Designing an antibody Fv against YycN

The target is YycN, a putative N-acetyltransferase from Streptomyces. Its site spans helices, strands and loops, and mixes aromatic side chains with many glutamates.

Target sequence: MMLSMKEAMRQELVRLRLMTEAEYAEYEPYVIADYAQRNVAAGTFTQGEAMERARTDFAKLLPQGASTADNYLHAVEDPSGERVGNLWYAIRRSAGNTTAFILNMEIFAEHQGRGFGRGLLHACAQDAAGHGARAVEIQILGSEDEKRSLFRSVGMLEKRIVMTWNLKDSGEVEGER

Starting Fv: VH: EVKLVESEGGLVQPGSSMKFSCTASGFNTKHYAMAWVRQVPGKGLEWVANIPAYVDRKDYLDSLKSRFIISRDNAKNILYLQMSSLKSEDTATYYCARTRSDGRLAYWGQGTTLTVSS VL: DIVMTQSQKFMSTSVGDRVSVTCKASQNINNYLAWYQQKPGQSPKALIYSASNRASGVPDRFTGSGSGTDFTLTINNVQSEDLAYFCQQYMKRPATFGGGTKLEIK

Predicted starting complex, target first:
Amino acid sequence: MMLSMKEAMRQELVRLRLMTEAEYAEYEPYVIADYAQRNVAAGTFTQGEAMERARTDFAKLLPQGASTADNYLHAVEDPSGERVGNLWYAIRRSAGNTTAFILNMEIFAEHQGRGFGRGLLHACAQDAAGHGARAVEIQILGSEDEKRSLFRSVGMLEKRIVMTWNLKDSGEVEGER
Amino acid sequence: EVKLVESEGGLVQPGSSMKFSCTASGFNTKHYAMAWVRQVPGKGLEWVANIPAYVDRKDYLDSLKSRFIISRDNAKNILYLQMSSLKSEDTATYYCARTRSDGRLAYWGQGTTLTVSS
Amino acid sequence: DIVMTQSQKFMSTSVGDRVSVTCKASQNINNYLAWYQQKPGQSPKALIYSASNRASGVPDRFTGSGSGTDFTLTINNVQSEDLAYFCQQYMKRPATFGGGTKLEIK
């Protein structure tokens, strides 16, 4: 099997290494807090409920932590061994399809703008293909619109969009007729 | 570019306390394990304390853990070393350091000197 | 704690020489061994990691070898500066250091 020129160049940009148990123990509270914060920003959690809901969601997603079947949690490294980010994806099998679903991906702010995001997506696709995946999916929050150009740049397509009208904030309810 | 800058050192008497700060730039301290390492004049390097990425689980050289406290303020990007009940054997140059993914200390500050003398 | 021993505290040499600095671990550390160079008045600088890999920007006159308990830093074409070299194991905490070897240039 022959790598494309783009794939070869992107393999030089990032490497995926599975987290050790110690690294996962440090990562878990961080990613739970990050998930809670992102959902507050998106309006899907209130500030007061955010951590409890996030912990509940993670208990369902990772019941055996880093050892949870079909879940792959990585340190993302540049060629010099500098950690530049994190990747967590899960293999999901349904109706004869195998999909890698990205539950967390991050390139640290100080390393952004160097092609690491695109490189990470290609590395994820290659790694997940080794587990039988035929598609890579991610759910992005409405508040994270800036991420769409990155995903489109590697050929990802939007599958589902959820729209919310918060009637409490519309102002249409009271006296405007 | 990664840069680590320790606060000014000093001359203190035995039994005193002192706090060093280390200002980091070029990376966010929350994502990396950081350490304090000291060097007695003319002698080798000694690992003092370590704080891992993301959490506040702190590790110390056993002989120091009752007197030294490592801490980190990720909002300000600053690492601290609080030292109490100082002894003459604590006289050293103290370095702030950051790890790479493999655990080695690849980035070092310029060092700051503590002298504990009566 | 894993004790790291550099038995030679001082080594006399001349500019252009080839010298070998040794480091011994009190137990097996596989290849989790780093070498640092320290110039007078400066902080340590990483030379070698994983026993034999040169850090970025380090000239090839520095080579690391060994595994397990016995390690060597070979320095070709010694330069005319007063330098110290330290080994460190990072397999287990605390990540202990050797006592250092200082080159004395004639």

All structures and outcomes here are computed predictions, untested by experiment. Binder residues carry HC (heavy chain) or LC (light chain), and unprefixed residues belong to the target. Numbering is sequential along each chain, not by an antibody scheme.

At the start, the binder's CDR-H1 loop meets Tyr30 and Phe108, CDR-H2 lies against Glu26, and CDR-H3 reaches Arg17, Glu77, Ser80 and Glu82. Each variant is made from the running best, initially the starting Fv, and compared with it.

1. Q: Should the HC H31F variant be considered a downgrade from the running best? A: Yes, a large predicted downgrade. HC His31 in CDR-H1 rests against Tyr30 and Phe108, and with phenylalanine the Fv has no reliable placement. The edit keeps an aromatic ring, so histidine's polarity or smaller size may matter here.

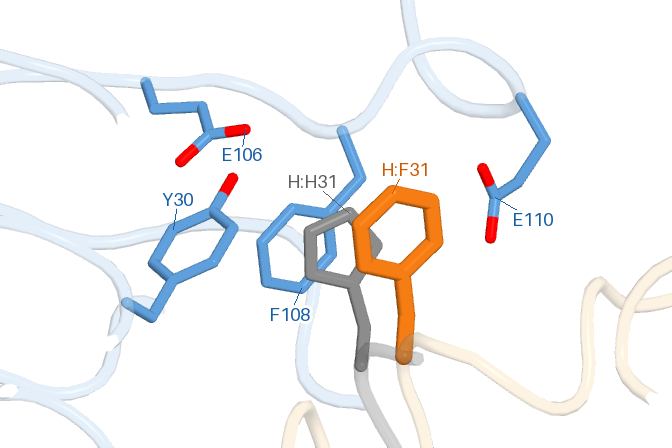
HC H31F near Tyr30 and Phe108, with the old side chain gray, the new one orange and target residues blue. Throughout, dashed lines are the polar contacts of just the one model drawn; some don't hold up in repeat predictions, and the text doesn't count them.

2. Q: How does HC V55A+R57Y+R100Y change affinity for the target? A: It is predicted to lower it sharply. In CDR-H2, HC Val55 touches Glu26 and HC Arg57 forms a salt bridge with it. HC Arg100 in CDR-H3 hydrogen-bonds to Ser80 and pairs with Glu82. The variant yields no convincing complex. Removing two positive charges facing glutamates may hurt, but no edit is isolated.

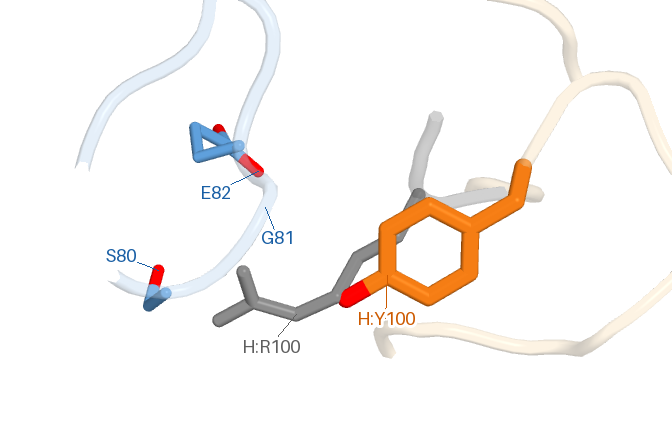
HC R100Y, overlaid on the earlier pose, beside Ser80, Gly81 and Glu82.

3. Q: If you tried HC P52A, what outcome for binding would you anticipate? A: A steep predicted decline. HC Pro52 in CDR-H2 sits against Glu26, and with alanine the docking becomes uncertain. Proline restricts the backbone, which may help this loop in the starting sequence.

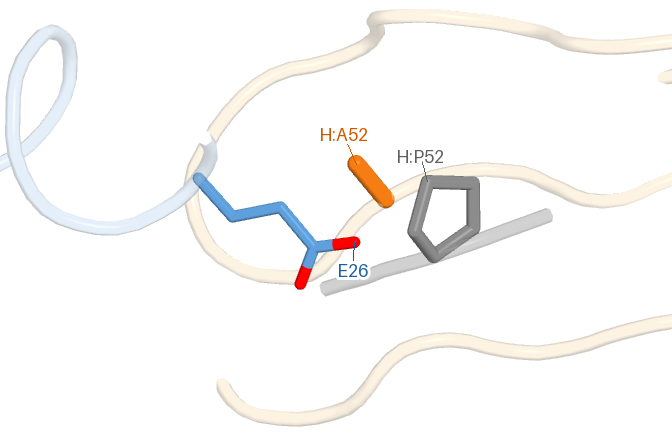
HC P52A beside Glu26.

4. Q: Is HC Y32F+S101H+Y107I likely to strengthen binding? A: No, it is expected to weaken it greatly. HC Tyr32 in CDR-H1 touches Phe108 and hydrogen-bonds to His111 and the Arg83 backbone. In CDR-H3, HC Ser101 bonds to Arg17 and Glu77, and HC Tyr107 to Glu82. All three hydroxyl groups go at once, which could explain why no dependable pose emerges.

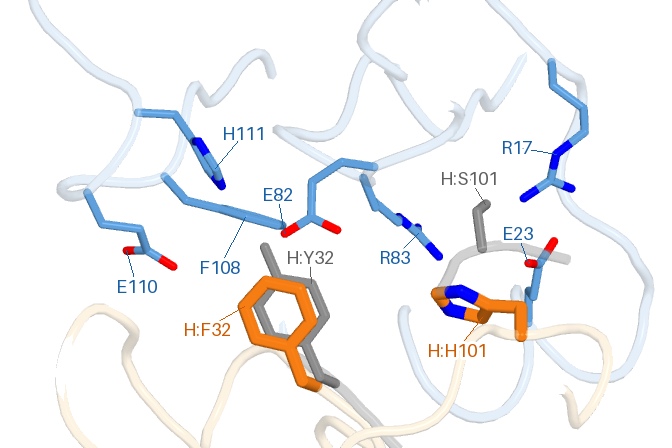
HC S101H and HC Y32F, overlaid on the earlier pose, with Arg17, Arg83, Phe108 and His111.

5. Q: Does LC M91N count as a downgrade? A: Yes, the predicted drop is large. LC Met91 in CDR-L3 has no lasting contact with the target, yet the variant with the polar asparagine cannot be placed with confidence. The contacts do not explain this.

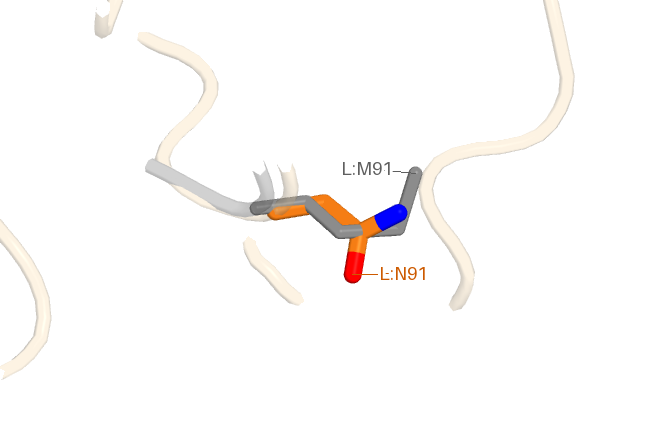
LC M91N, overlaid on the earlier pose, with no target residue close enough to draw.

6. Q: What does LC A95M do to affinity? A: It lowers predicted affinity substantially. LC Ala95, also in CDR-L3, makes no consistent target contact, and the bulkier methionine leaves the complex uncertain. Again, no lost contact accounts for the result.

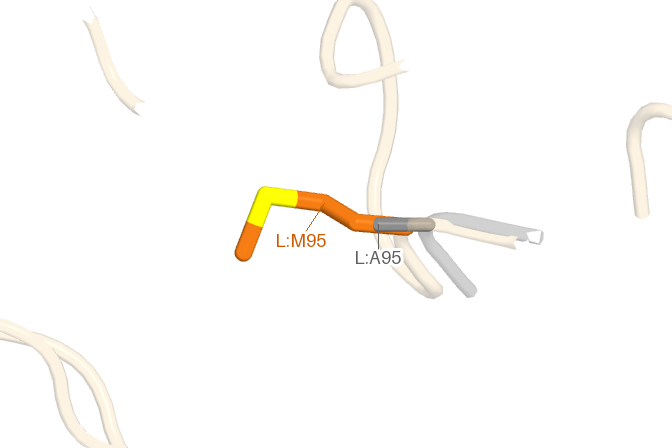
LC A95M, overlaid on the earlier pose, with no target residue in range.

7. Q: What would you anticipate for binding from HC Y54W? A: A large computed decline. HC Tyr54 in CDR-H2 nestles against Glu26, Tyr27 and Tyr30 and hydrogen-bonds to Asn86. Tryptophan gives no settled pose, perhaps because its larger ring system fits poorly and lacks the hydroxyl.

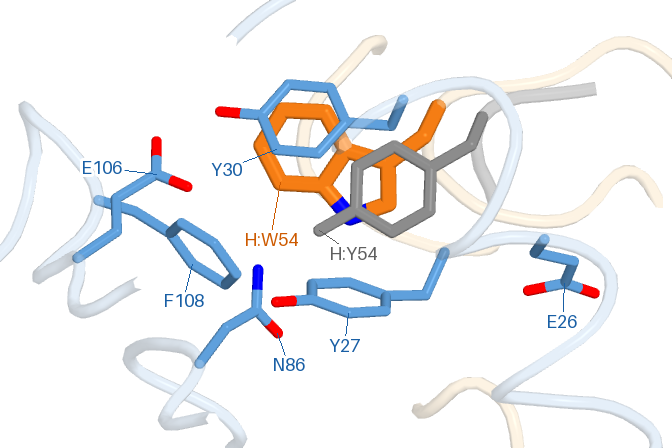
HC Y54W among Glu26, Tyr27, Tyr30 and Asn86.

8. Q: Is HC A53P+R98N+S101A likely to tighten binding? A: No, much weaker binding is predicted. HC Ala53 in CDR-H2 only grazes Glu26, while in CDR-H3 HC Arg98 forms a salt bridge with Glu82 and HC Ser101 bonds to Arg17 and Glu77. The variant's placement is unreliable. The lost charge, lost hydroxyl or stiffened backbone could each contribute, and the starting Fv remains the running best.

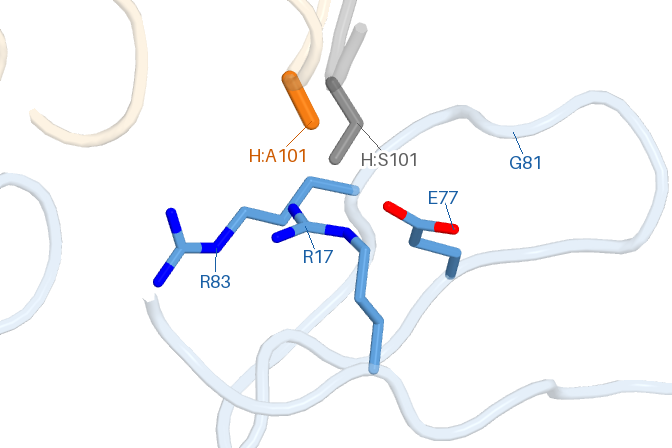
HC S101A with Arg17, Glu77, Gly81 and Arg83.

9. Q: Should HC K30I+P52A + LC P94H be considered a downgrade? A: No, it is a large predicted upgrade and becomes the running best. In CDR-H1, HC Lys30 only brushes Tyr30, whereas HC Ile30 packs against it, plausibly because a branched hydrocarbon suits an aromatic ring. HC Ala52 keeps just a faint contact with Glu26, and LC position 94 in CDR-L3 has no steady contact before or after. Elsewhere, HC Asn28 gains a hydrogen bond to Glu110 and HC Arg100 gains packing against Glu82. Since HC P52A alone fares badly, one or both companion edits seem to offset or change its effect.

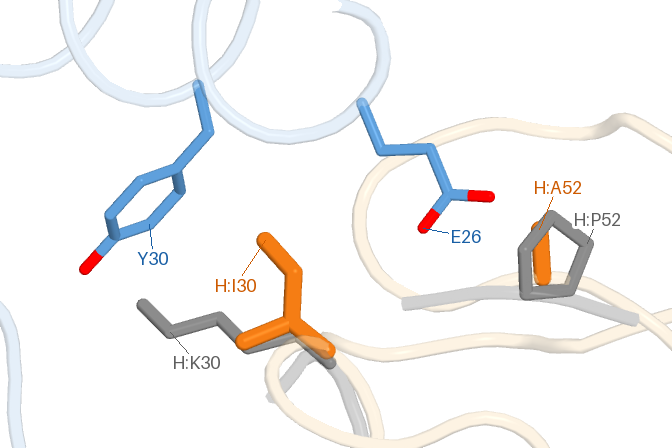
HC P52A and HC K30I with Glu26 and Tyr30.

10. Q: How does HC Y54S change affinity? A: Predicted affinity falls sharply. HC Tyr54 lies against Glu26 and Tyr30 and bonds to Asn86, and serine leaves no trustworthy complex. It keeps a hydroxyl but is probably too short to fill the space or reach Asn86. Together with the tryptophan result, this suggests that tyrosine's shape and reach both matter.

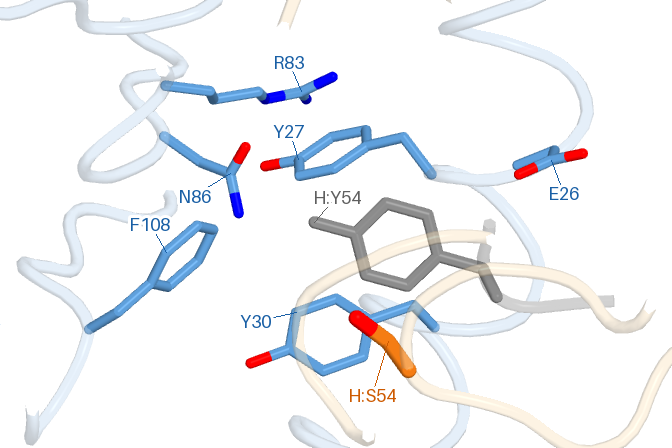
HC Y54S among Glu26, Tyr27, Tyr30 and Asn86.

11. Q: If you tried HC R104L, what would you expect for binding? A: A predicted improvement, so this edit joins the running best. Neither side chain at this CDR-H3 position holds a target contact, but its neighbors' contacts shift. HC Arg100 now packs against Gly81, HC Ser101 against Arg83 and HC Tyr107 against Glu82. HC Arg100 also gives up one hydrogen bond to Ser80, along with its packing and salt bridge with Glu82. The benefit is presumably indirect, through how the loop sits.

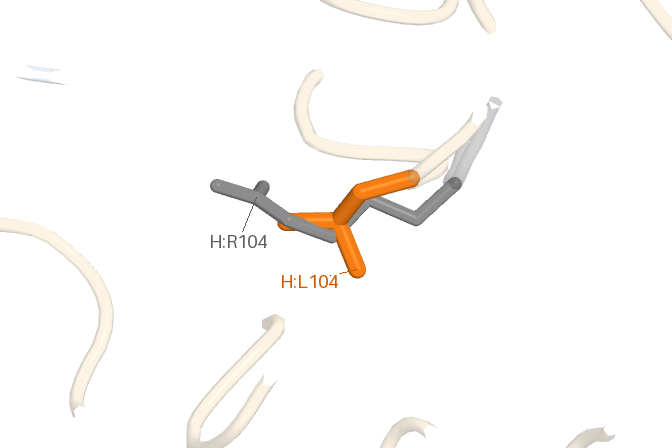
HC R104L, with no target residue near enough to show.

12. Q: Is HC Y32H+Y54L+Y107L likely to strengthen binding? A: No, modelled binding is far weaker. Each heavy-chain loop loses a tyrosine that both packs and hydrogen-bonds: HC Tyr32 at Arg83, Phe108 and His111, HC Tyr54 at the Glu26 helix and Asn86, and HC Tyr107 at Glu82. No clear pose remains. Leucine side chains cannot hydrogen-bond and histidine is shorter than tyrosine, but the cost of each edit is unknown.

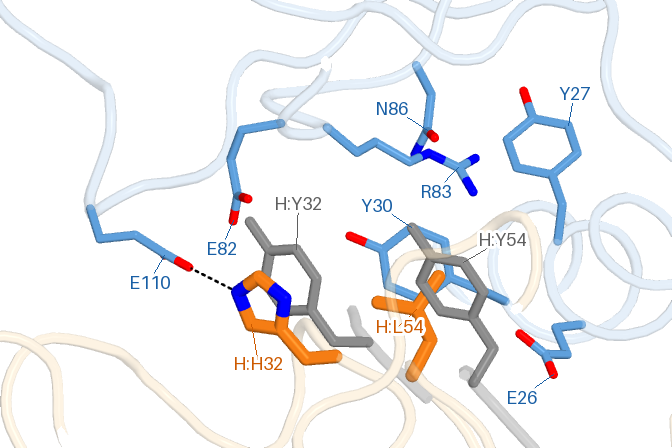
HC Y54L and HC Y32H with Glu26, Tyr30, Arg83 and Asn86.

13. Q: Is LC M91N a downgrade from the present running best? A: No, it is predicted to be essentially a lateral move, and it is not kept. Neither methionine nor asparagine engages the target steadily. The same edit costs the starting Fv heavily, so its effect appears to depend on the surrounding sequence.

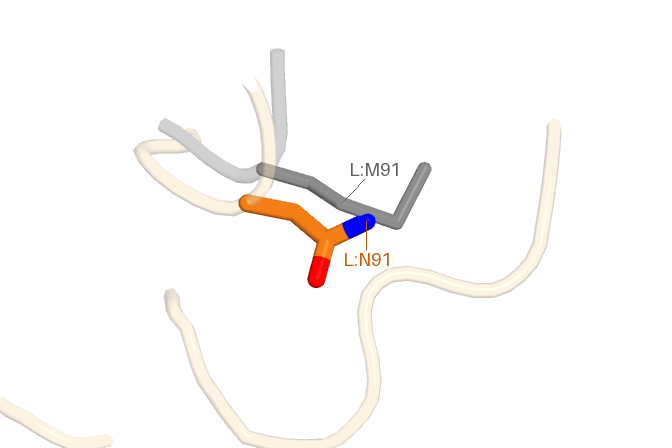
LC M91N, with no target residue close enough to draw.

14. Q: How does HC R100Y+S101R + LC S56F affect affinity? A: It is computed to lower it greatly. HC Tyr100 keeps the arginine's contacts with Gly81 and the Ser80 backbone, and LC Phe56 in CDR-L2 presses on Ser80, which the serine only skims. HC Arg101 gains a salt bridge with Glu77 but loses the serine's side-chain bond to Arg17, backbone bond to Gly81 and packing against Arg83. HC Val55 also leaves Glu26. A salt bridge may not repay the loss of serine's compact network, though the edits are not separated.

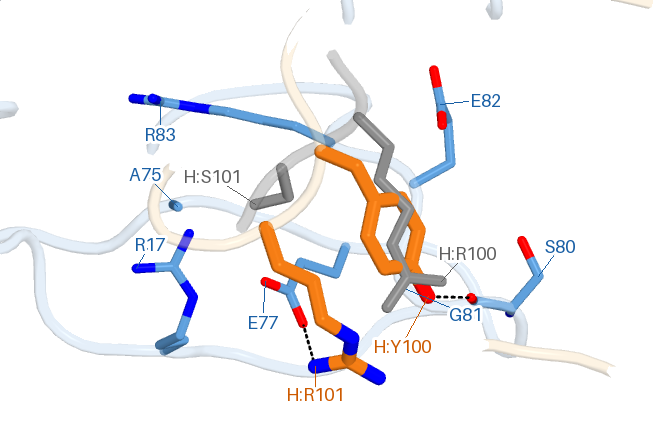
HC S101R and HC R100Y with Arg17, Glu77, Ser80 and Gly81.

15. Q: What outcome for binding would you anticipate from HC T29I+T99V+L105M? A: A large predicted decline. These positions, the first in CDR-H1 and the others in CDR-H3, have no stable target contact before or after. Yet HC Ser101 loses its hydrogen bond and packing with Glu77, and HC Ala52 loses Glu26, while HC Arg100 gains packing against Glu82. The edited residues may help shape the contacting loops.

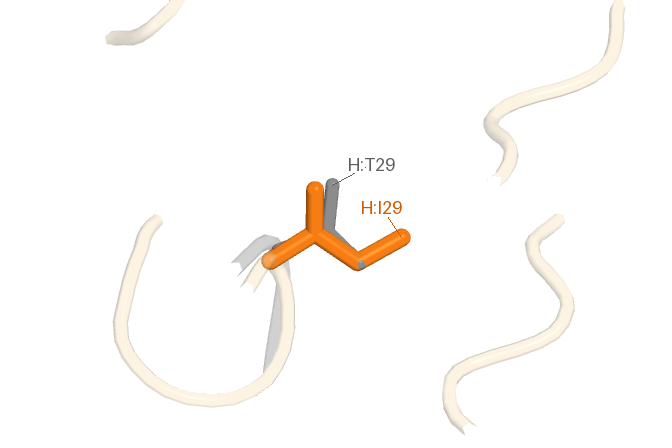
HC T29I, with no target residue in range.

16. Q: Is HC A53N+R57Y+S101D likely to improve binding? A: No, it is predicted to weaken it severely, and the running best stands. The edits enlarge HC Ala53, which grazes Glu26, remove the HC Arg57 charge that pairs with Glu26, and put an acid where HC Ser101 bonds to Arg17 and Glu77. No credible docking results. Repulsion from Glu77 and the lost salt bridge are both plausible causes.

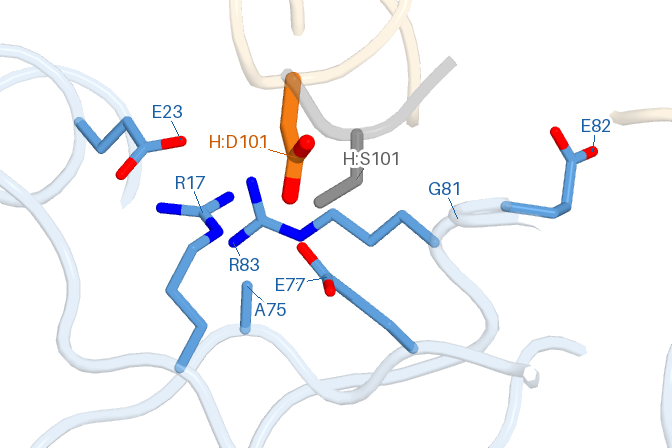
HC S101D, overlaid on the earlier pose, with Arg17, Glu77, Gly81 and Arg83.

The overall best is variant 11, which carries HC K30I+P52A+R104L + LC P94H. It is predicted to bind far better than the starting Fv, with a confidently modelled interface.

Final Fv: VH: EVKLVESEGGLVQPGSSMKFSCTASGFNTIHYAMAWVRQVPGKGLEWVANIAAYVDRKDYLDSLKSRFIISRDNAKNILYLQMSSLKSEDTATYYCARTRSDGLLAYWGQGTTLTVSS VL: DIVMTQSQKFMSTSVGDRVSVTCKASQNINNYLAWYQQKPGQSPKALIYSASNRASGVPDRFTGSGSGTDFTLTINNVQSEDLAYFCQQYMKRHATFGGGTKLEIK

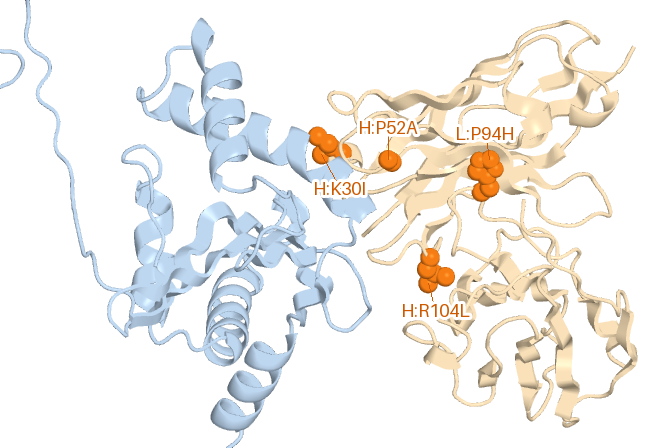
The final complex, with the target pale blue, the binder pale orange and side chains that differ from the start as orange spheres.

The predictions favor an interface carried by the heavy chain. Around Tyr30 and Phe108, they favor nonpolar HC Ile30 beside the polar rings of HC His31 and HC Tyr32, with HC Phe27 and HC Asn28 meeting Glu110. At Glu26, they favor compact HC Ala52 and HC Val55, positive HC Arg57, and HC Tyr54 reaching across to Asn86. In CDR-H3, they favor small, hydrogen-bonding HC Ser101 at Arg17 and Glu77, HC Arg100 along Ser80 and Gly81, and the charge of HC Arg98 and hydroxyl of HC Tyr107 at Glu82. Away from direct contact, leucine is preferred to arginine at HC 104.

The predictions disfavor phenylalanine at HC 31, tryptophan or serine at HC 54, and HC P52A on its own. On the less direct evidence of combined edits, they also disfavor removing the interface tyrosines or the arginines paired with glutamates, replacing HC Ser101, and altering HC Thr29, HC Thr99 and HC Leu105 together.